# Tuning a three-helix minibinder against a DDE Tnp4 protein

The target was a DDE Tnp4 domain-containing protein from Entelegynae, a group of spiders, and the sequence used may represent just one domain. Its binding site was mostly helical, a stretch of aromatic and aliphatic side chains with positive charges alongside.

Target sequence: MVIEYMPLPFRFGNKDVRIIVDCTEFPIQKPSSPMEQQLTFSRYKNTNTLKGMIGIMPNGAISFISPLYCGSISDKQLFLKSKLMDRLEPNDVVMTDKGFLVAEKLESIGCKLQCPIFLKDKIQFDVDEMVSNSQLSNMRVTVERAISRVKQYKYFEGALPYRCLPHVDKVFFIACMLCNFHTPLIQVT

Starting binder, 66 residues: HSPAETQAEIRRLQIDIRRGRQLLAMMRGDGDLMEFAKTDDGFRAIINGIEAALRETKAELARAQQ

Target residues V171, I174, M177 and L178 formed a nonpolar patch, accompanied by the rings of Y153, Y155 and F181 and by the charged R163 and K170.

None of these binders was made or tested; all structures and binding effects were computed. Each mutant was built on the current lead and compared with it, beginning with the starting binder.

## Helix 2 and the following loop

Bearing the F36E mutation, the binder was predicted to bind less strongly. F36, on its second helix, had rested against target Y155, C164 and H167. The mutant could not be placed reliably, but a charged glutamate was probably a poor substitute for a ring covering that surface.

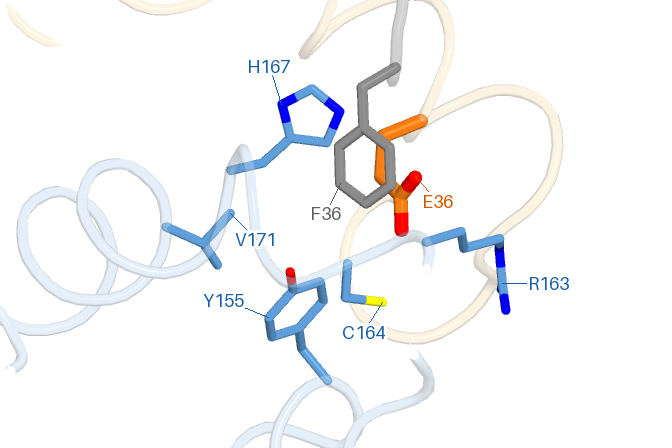
F36E near target Y155, C164 and H167, with the old side chain in gray, the new one in orange and target residues in blue. The close-ups each come from a single predicted structure, whose polar contacts are dashed; only those that persist from model to model count as bonds in the text.

For the D40W mutant, expected binding was far weaker than the current lead's. The binder's loop residue D40 had touched target Y155 and formed a salt bridge with R163. No dependable binding geometry emerged, though tryptophan cannot supply that charge pairing and may also have been too bulky.

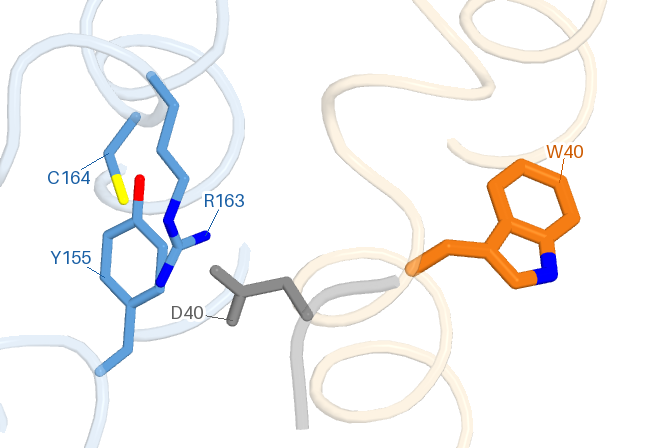
D40W laid onto the earlier design's pose, beside target Y155, R163 and C164.

## Around the nonpolar patch

What R19L, M27Y and F43Y produced together was weaker predicted binding. Binder R19 had hydrogen-bonded to target Y5, M27 had met target I174, and F43 had covered target Y155, V171 and I174. The new arrangement was uncertain. Losing the hydrogen bond or pushing hydroxyl groups against nonpolar surface could each have contributed.

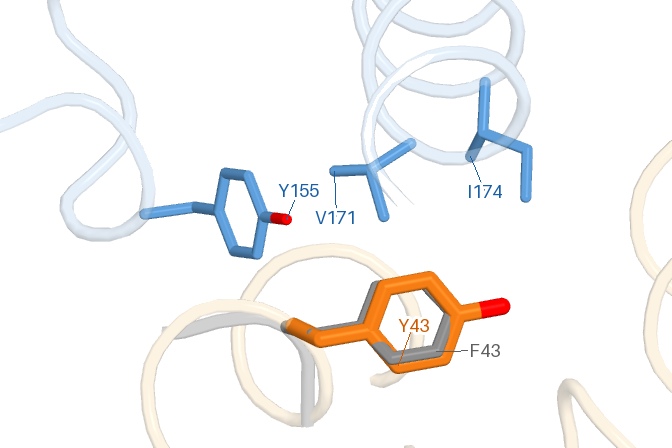
F43Y with target Y155, V171 and I174.

Following L33D and I50M, the binder was expected to hold the target far less tightly. Its L33 had leaned on target H167 and K170, and its I50, on helix 3, on target L178. Aspartate offers less nonpolar surface and methionine is more flexible, but with no trustworthy structure and both changed at once, the cause stayed open.

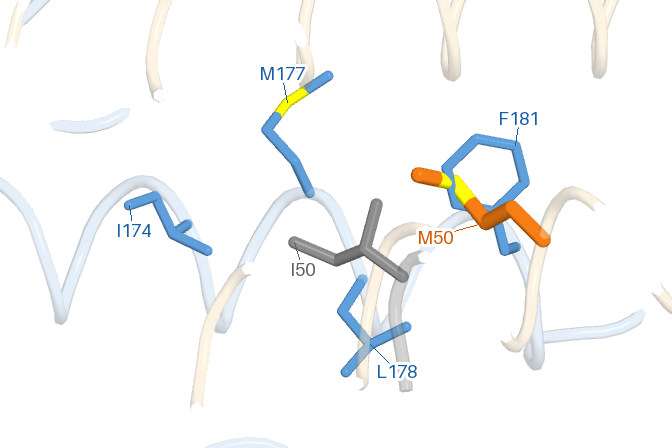
I50M laid onto the earlier design's pose, near target M177, L178 and F181.

The predicted change in binding for F36W with F43Y was a large decrease. Both binder phenylalanines had contacted target Y155, and both replacements added bulk and a polar group. The mutant's position was unresolved, but staying aromatic was apparently not enough for this pair.

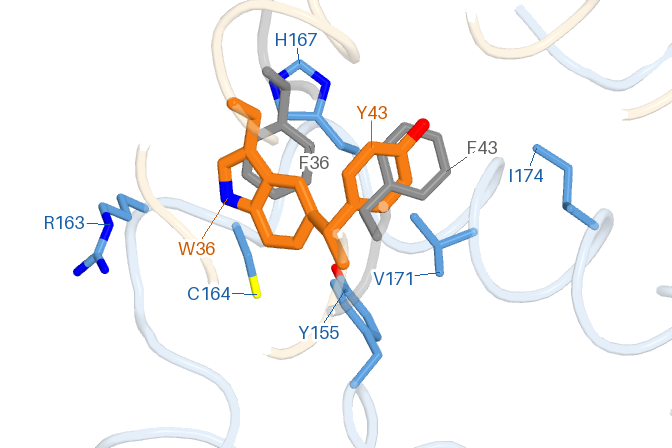
F36W and F43Y among target Y155, C164, H167, V171 and I174.

With L33M alone, the binder was modelled as binding less strongly. Methionine kept the position nonpolar, so leucine's branched shape may have mattered against target H167 and K170. There was no reliable view of the new contacts to confirm this.

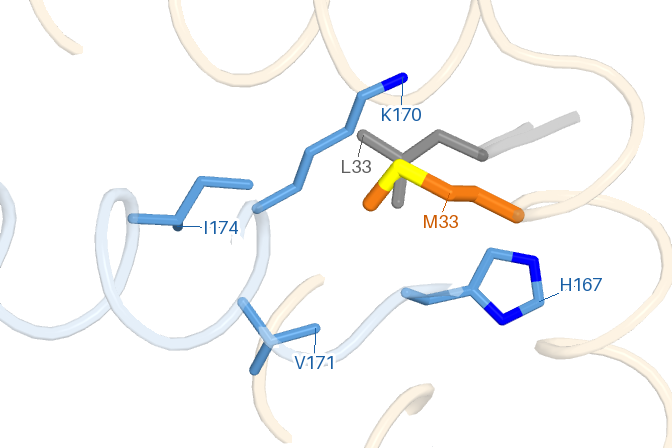
L33M beside target H167, K170, V171 and I174.

For the mutant combining D16F, L23H and F36M, predicted binding fell far below the current lead's. On the binder's first helix, D16 had touched target F181, while L23 had nestled against target F173, I174 and M177. A polar histidine there, or the loss of the binder's F36 ring, might explain the drop, although the modelled complex was too uncertain to say. The starting binder remained the current lead.

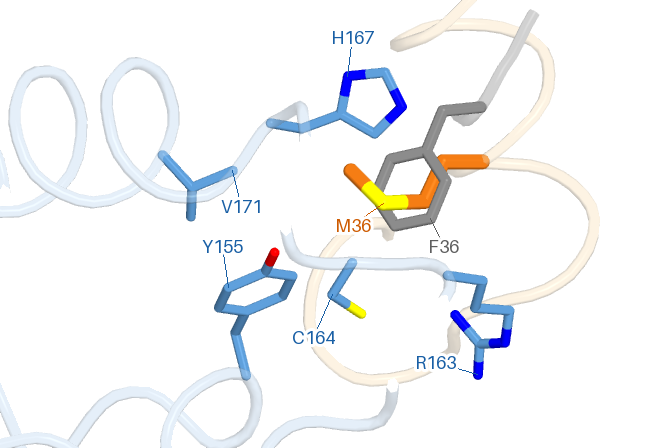
F36M near target Y155, C164 and H167.

## Helix 1 beside target F181

What D16K produced was much tighter predicted binding, and this mutant became the current lead. Like the aspartate, binder K16 lay against target F181, but it also hydrogen-bonded to that residue's backbone. Lysine's long chain ends in an amine that can donate to a backbone carbonyl, which plausibly explains the gain. Elsewhere, binder L54 reached target F181, and binder R19 stopped resting against target Y5.

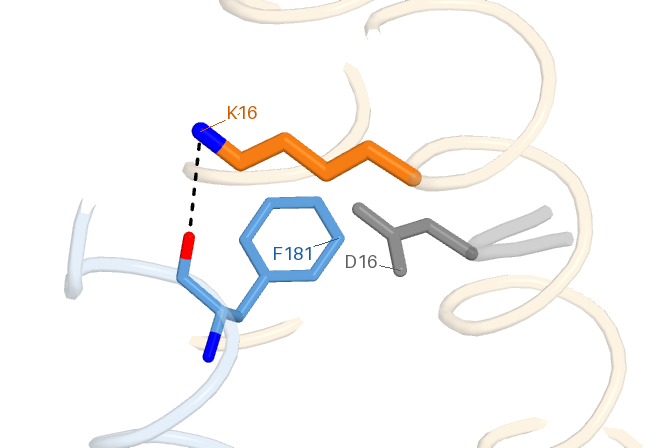
D16K beside target F181.

## The surface near target R163 and Y153

Following A8G, D32N and D40E, the binder was predicted to bind far less tightly. Its A8 had made no lasting target contact, D32 had only grazed target H167, and D40 had paired with target R163. The new contacts could not be established. Glutamate's extra length may have disturbed the salt bridge, or glycine may have loosened helix 1.

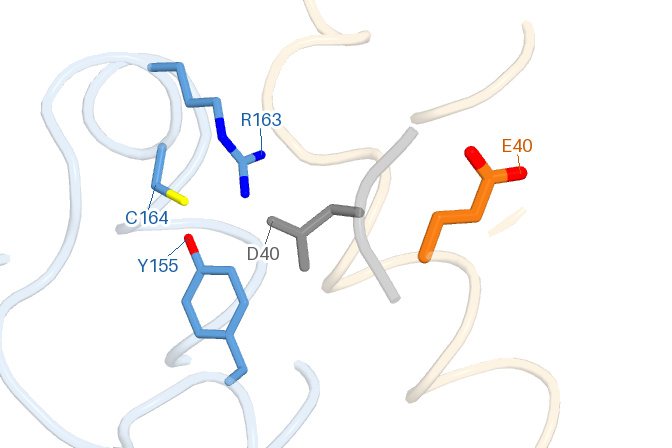
D40E laid onto the earlier design's pose, with target Y155, R163 and C164.

The computed effect of F36E with I46L was a large loss of binding. Binder E36 formed a salt bridge with target R163 but gave up the ring's contacts with Y155, C164 and H167. Binder L46 still met target Y153 and A175, while binder D32 settled against target H167 and binder L54 left target F181. Since F36E had also hurt alone, the salt bridge probably failed to repay the lost packing.

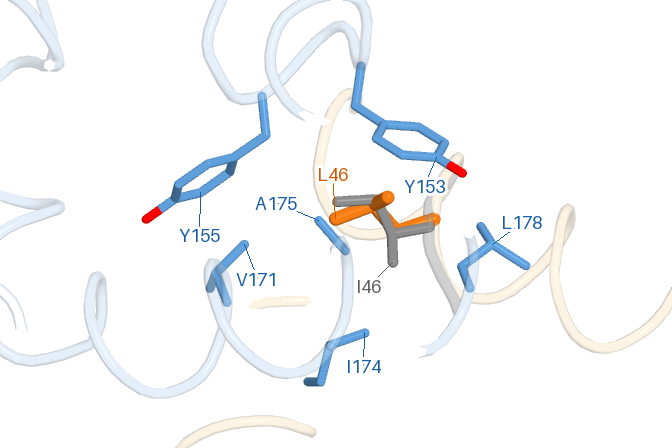
I46L near target Y153, A175 and L178.

## Along helix 1

Carrying L23V, the binder was expected to bind about as strongly as before, and the mutation was not kept. In the current lead, L23 had touched target M177; valine touched both I174 and M177. Binder R19 gained contact with target Y5 and M177, and binder L33 with target H167, while binder L54 lost target F181. A smaller nonpolar residue seemed tolerable here.

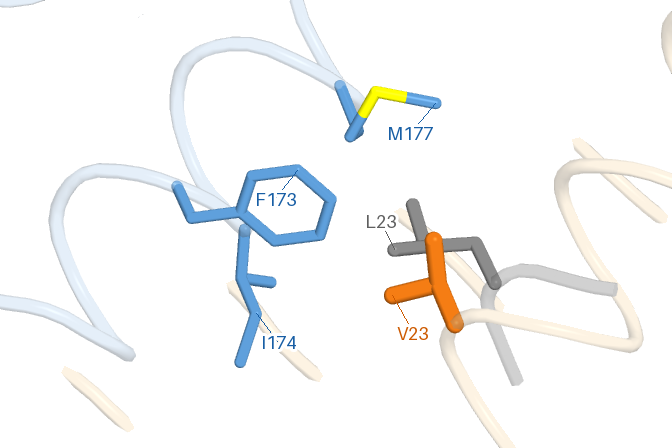
L23V against target F173, I174 and M177.

For the K16S and G20I mutant, predicted binding was stronger, making it the current lead. Serine surrendered the lysine's hold on target F181, but binder I20 pressed against that residue, which glycine had scarcely reached. Binder L23 joined it as A53 and L54 withdrew, and binder D30 lost its packing against target K170. Isoleucine's added nonpolar surface probably outweighed the losses, though neither mutation was tried alone.

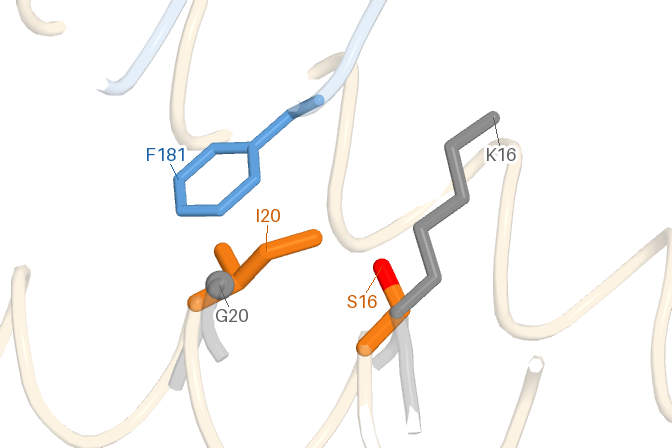
K16S and G20I beside target F181.

Together, S16K, M27I and D41S produced tighter modelled binding, and all three were carried forward. Binder K16 regained its packing and backbone hydrogen bond at target F181, which binder R19 now touched too. I27 met target I174 as methionine had, and S41 brushed target K154, where D41 had lacked a stable contact. Lysine's earlier showing made it a likely contributor, but its share could not be separated.

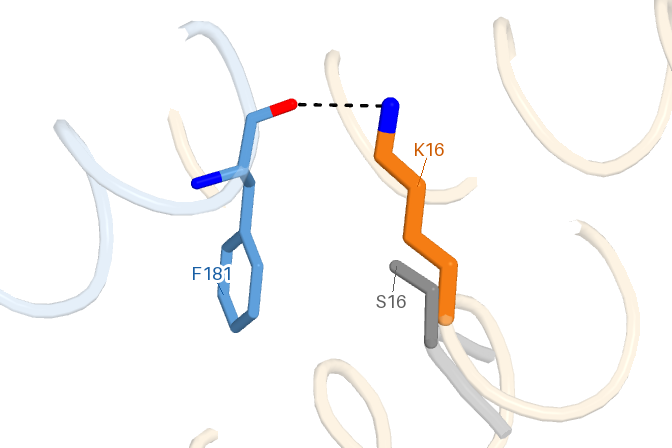
S16K next to target F181.

## Across the helical bundle

Following I46L, E51K and Q65K, all on helix 3, the binder was predicted to bind about as tightly as the current lead, which stayed in place. L46 kept isoleucine's contact with target Y153 and added A175, to no evident benefit. Binder positions 51 and 65 did not engage the target consistently before or after, which may be why their charges mattered little.

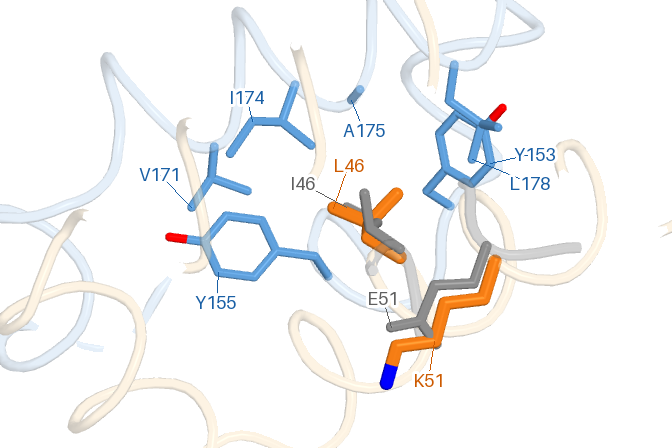
I46L and E51K, with target Y153, A175 and L178.

The expected change in binding for K16V with L33W was a steep decrease, and neither was kept. The complex could not be modelled with confidence. Valine's side chain cannot make lysine's hydrogen bond to target F181, and tryptophan may have been too large for leucine's place against target K170.

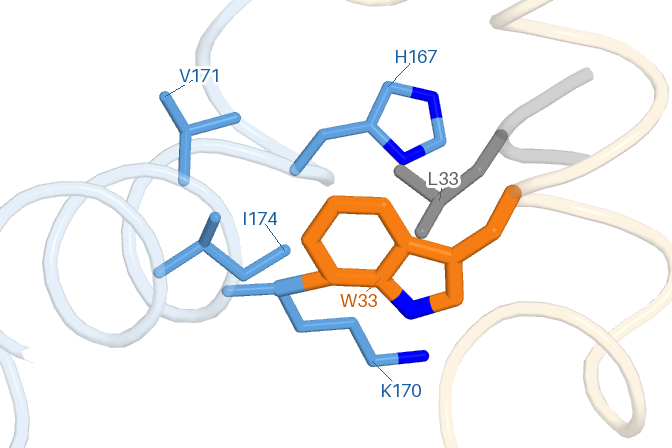
L33W near target H167, K170, V171 and I174.

## What this target wants

The best design overall carried D16K, G20I, M27I and D41S. It was predicted to bind far better than the starting binder, with a confidently modelled interface.

Final sequence: HSPAETQAEIRRLQIKIRRIRQLLAMIRGDGDLMEFAKTDSGFRAIINGIEAALRETKAELARAQQ

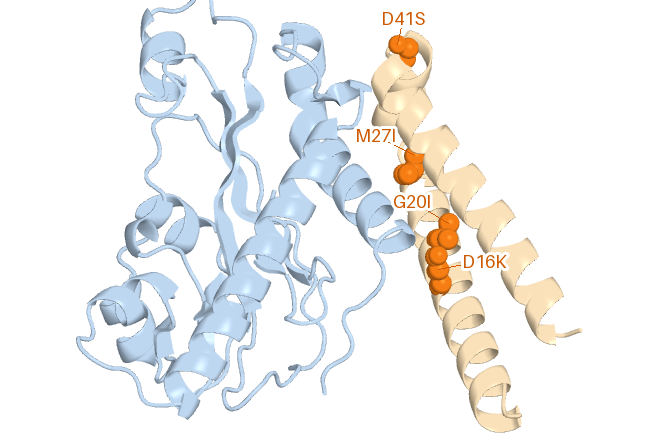
The final complex, with the target in pale blue, the binder in pale orange and side chains that differ from the start as orange spheres.

At target F181, the predictions favored a long hydrogen-bond donor such as lysine at binder position 16, together with a nonpolar side chain such as isoleucine at 20. Over the target's nonpolar patch and Y153, they favored hydrophobic residues at binder positions 23, 26, 27, 43, 46 and 50, with apparent room for valine at 23 and leucine at 46.

Near the target's positive charges, the favored binder kept L33 and an acidic D30 against target K170, F36 against target Y155, C164 and H167, and a short, acidic D40 paired with target R163. Every mutant that altered binder L33, F36, D40 or F43 fared worse, although F43 was never changed alone. The predictions argued against adding bulk at those positions, assuming that a similar side chain would serve, or trading a well-seated ring for a salt bridge.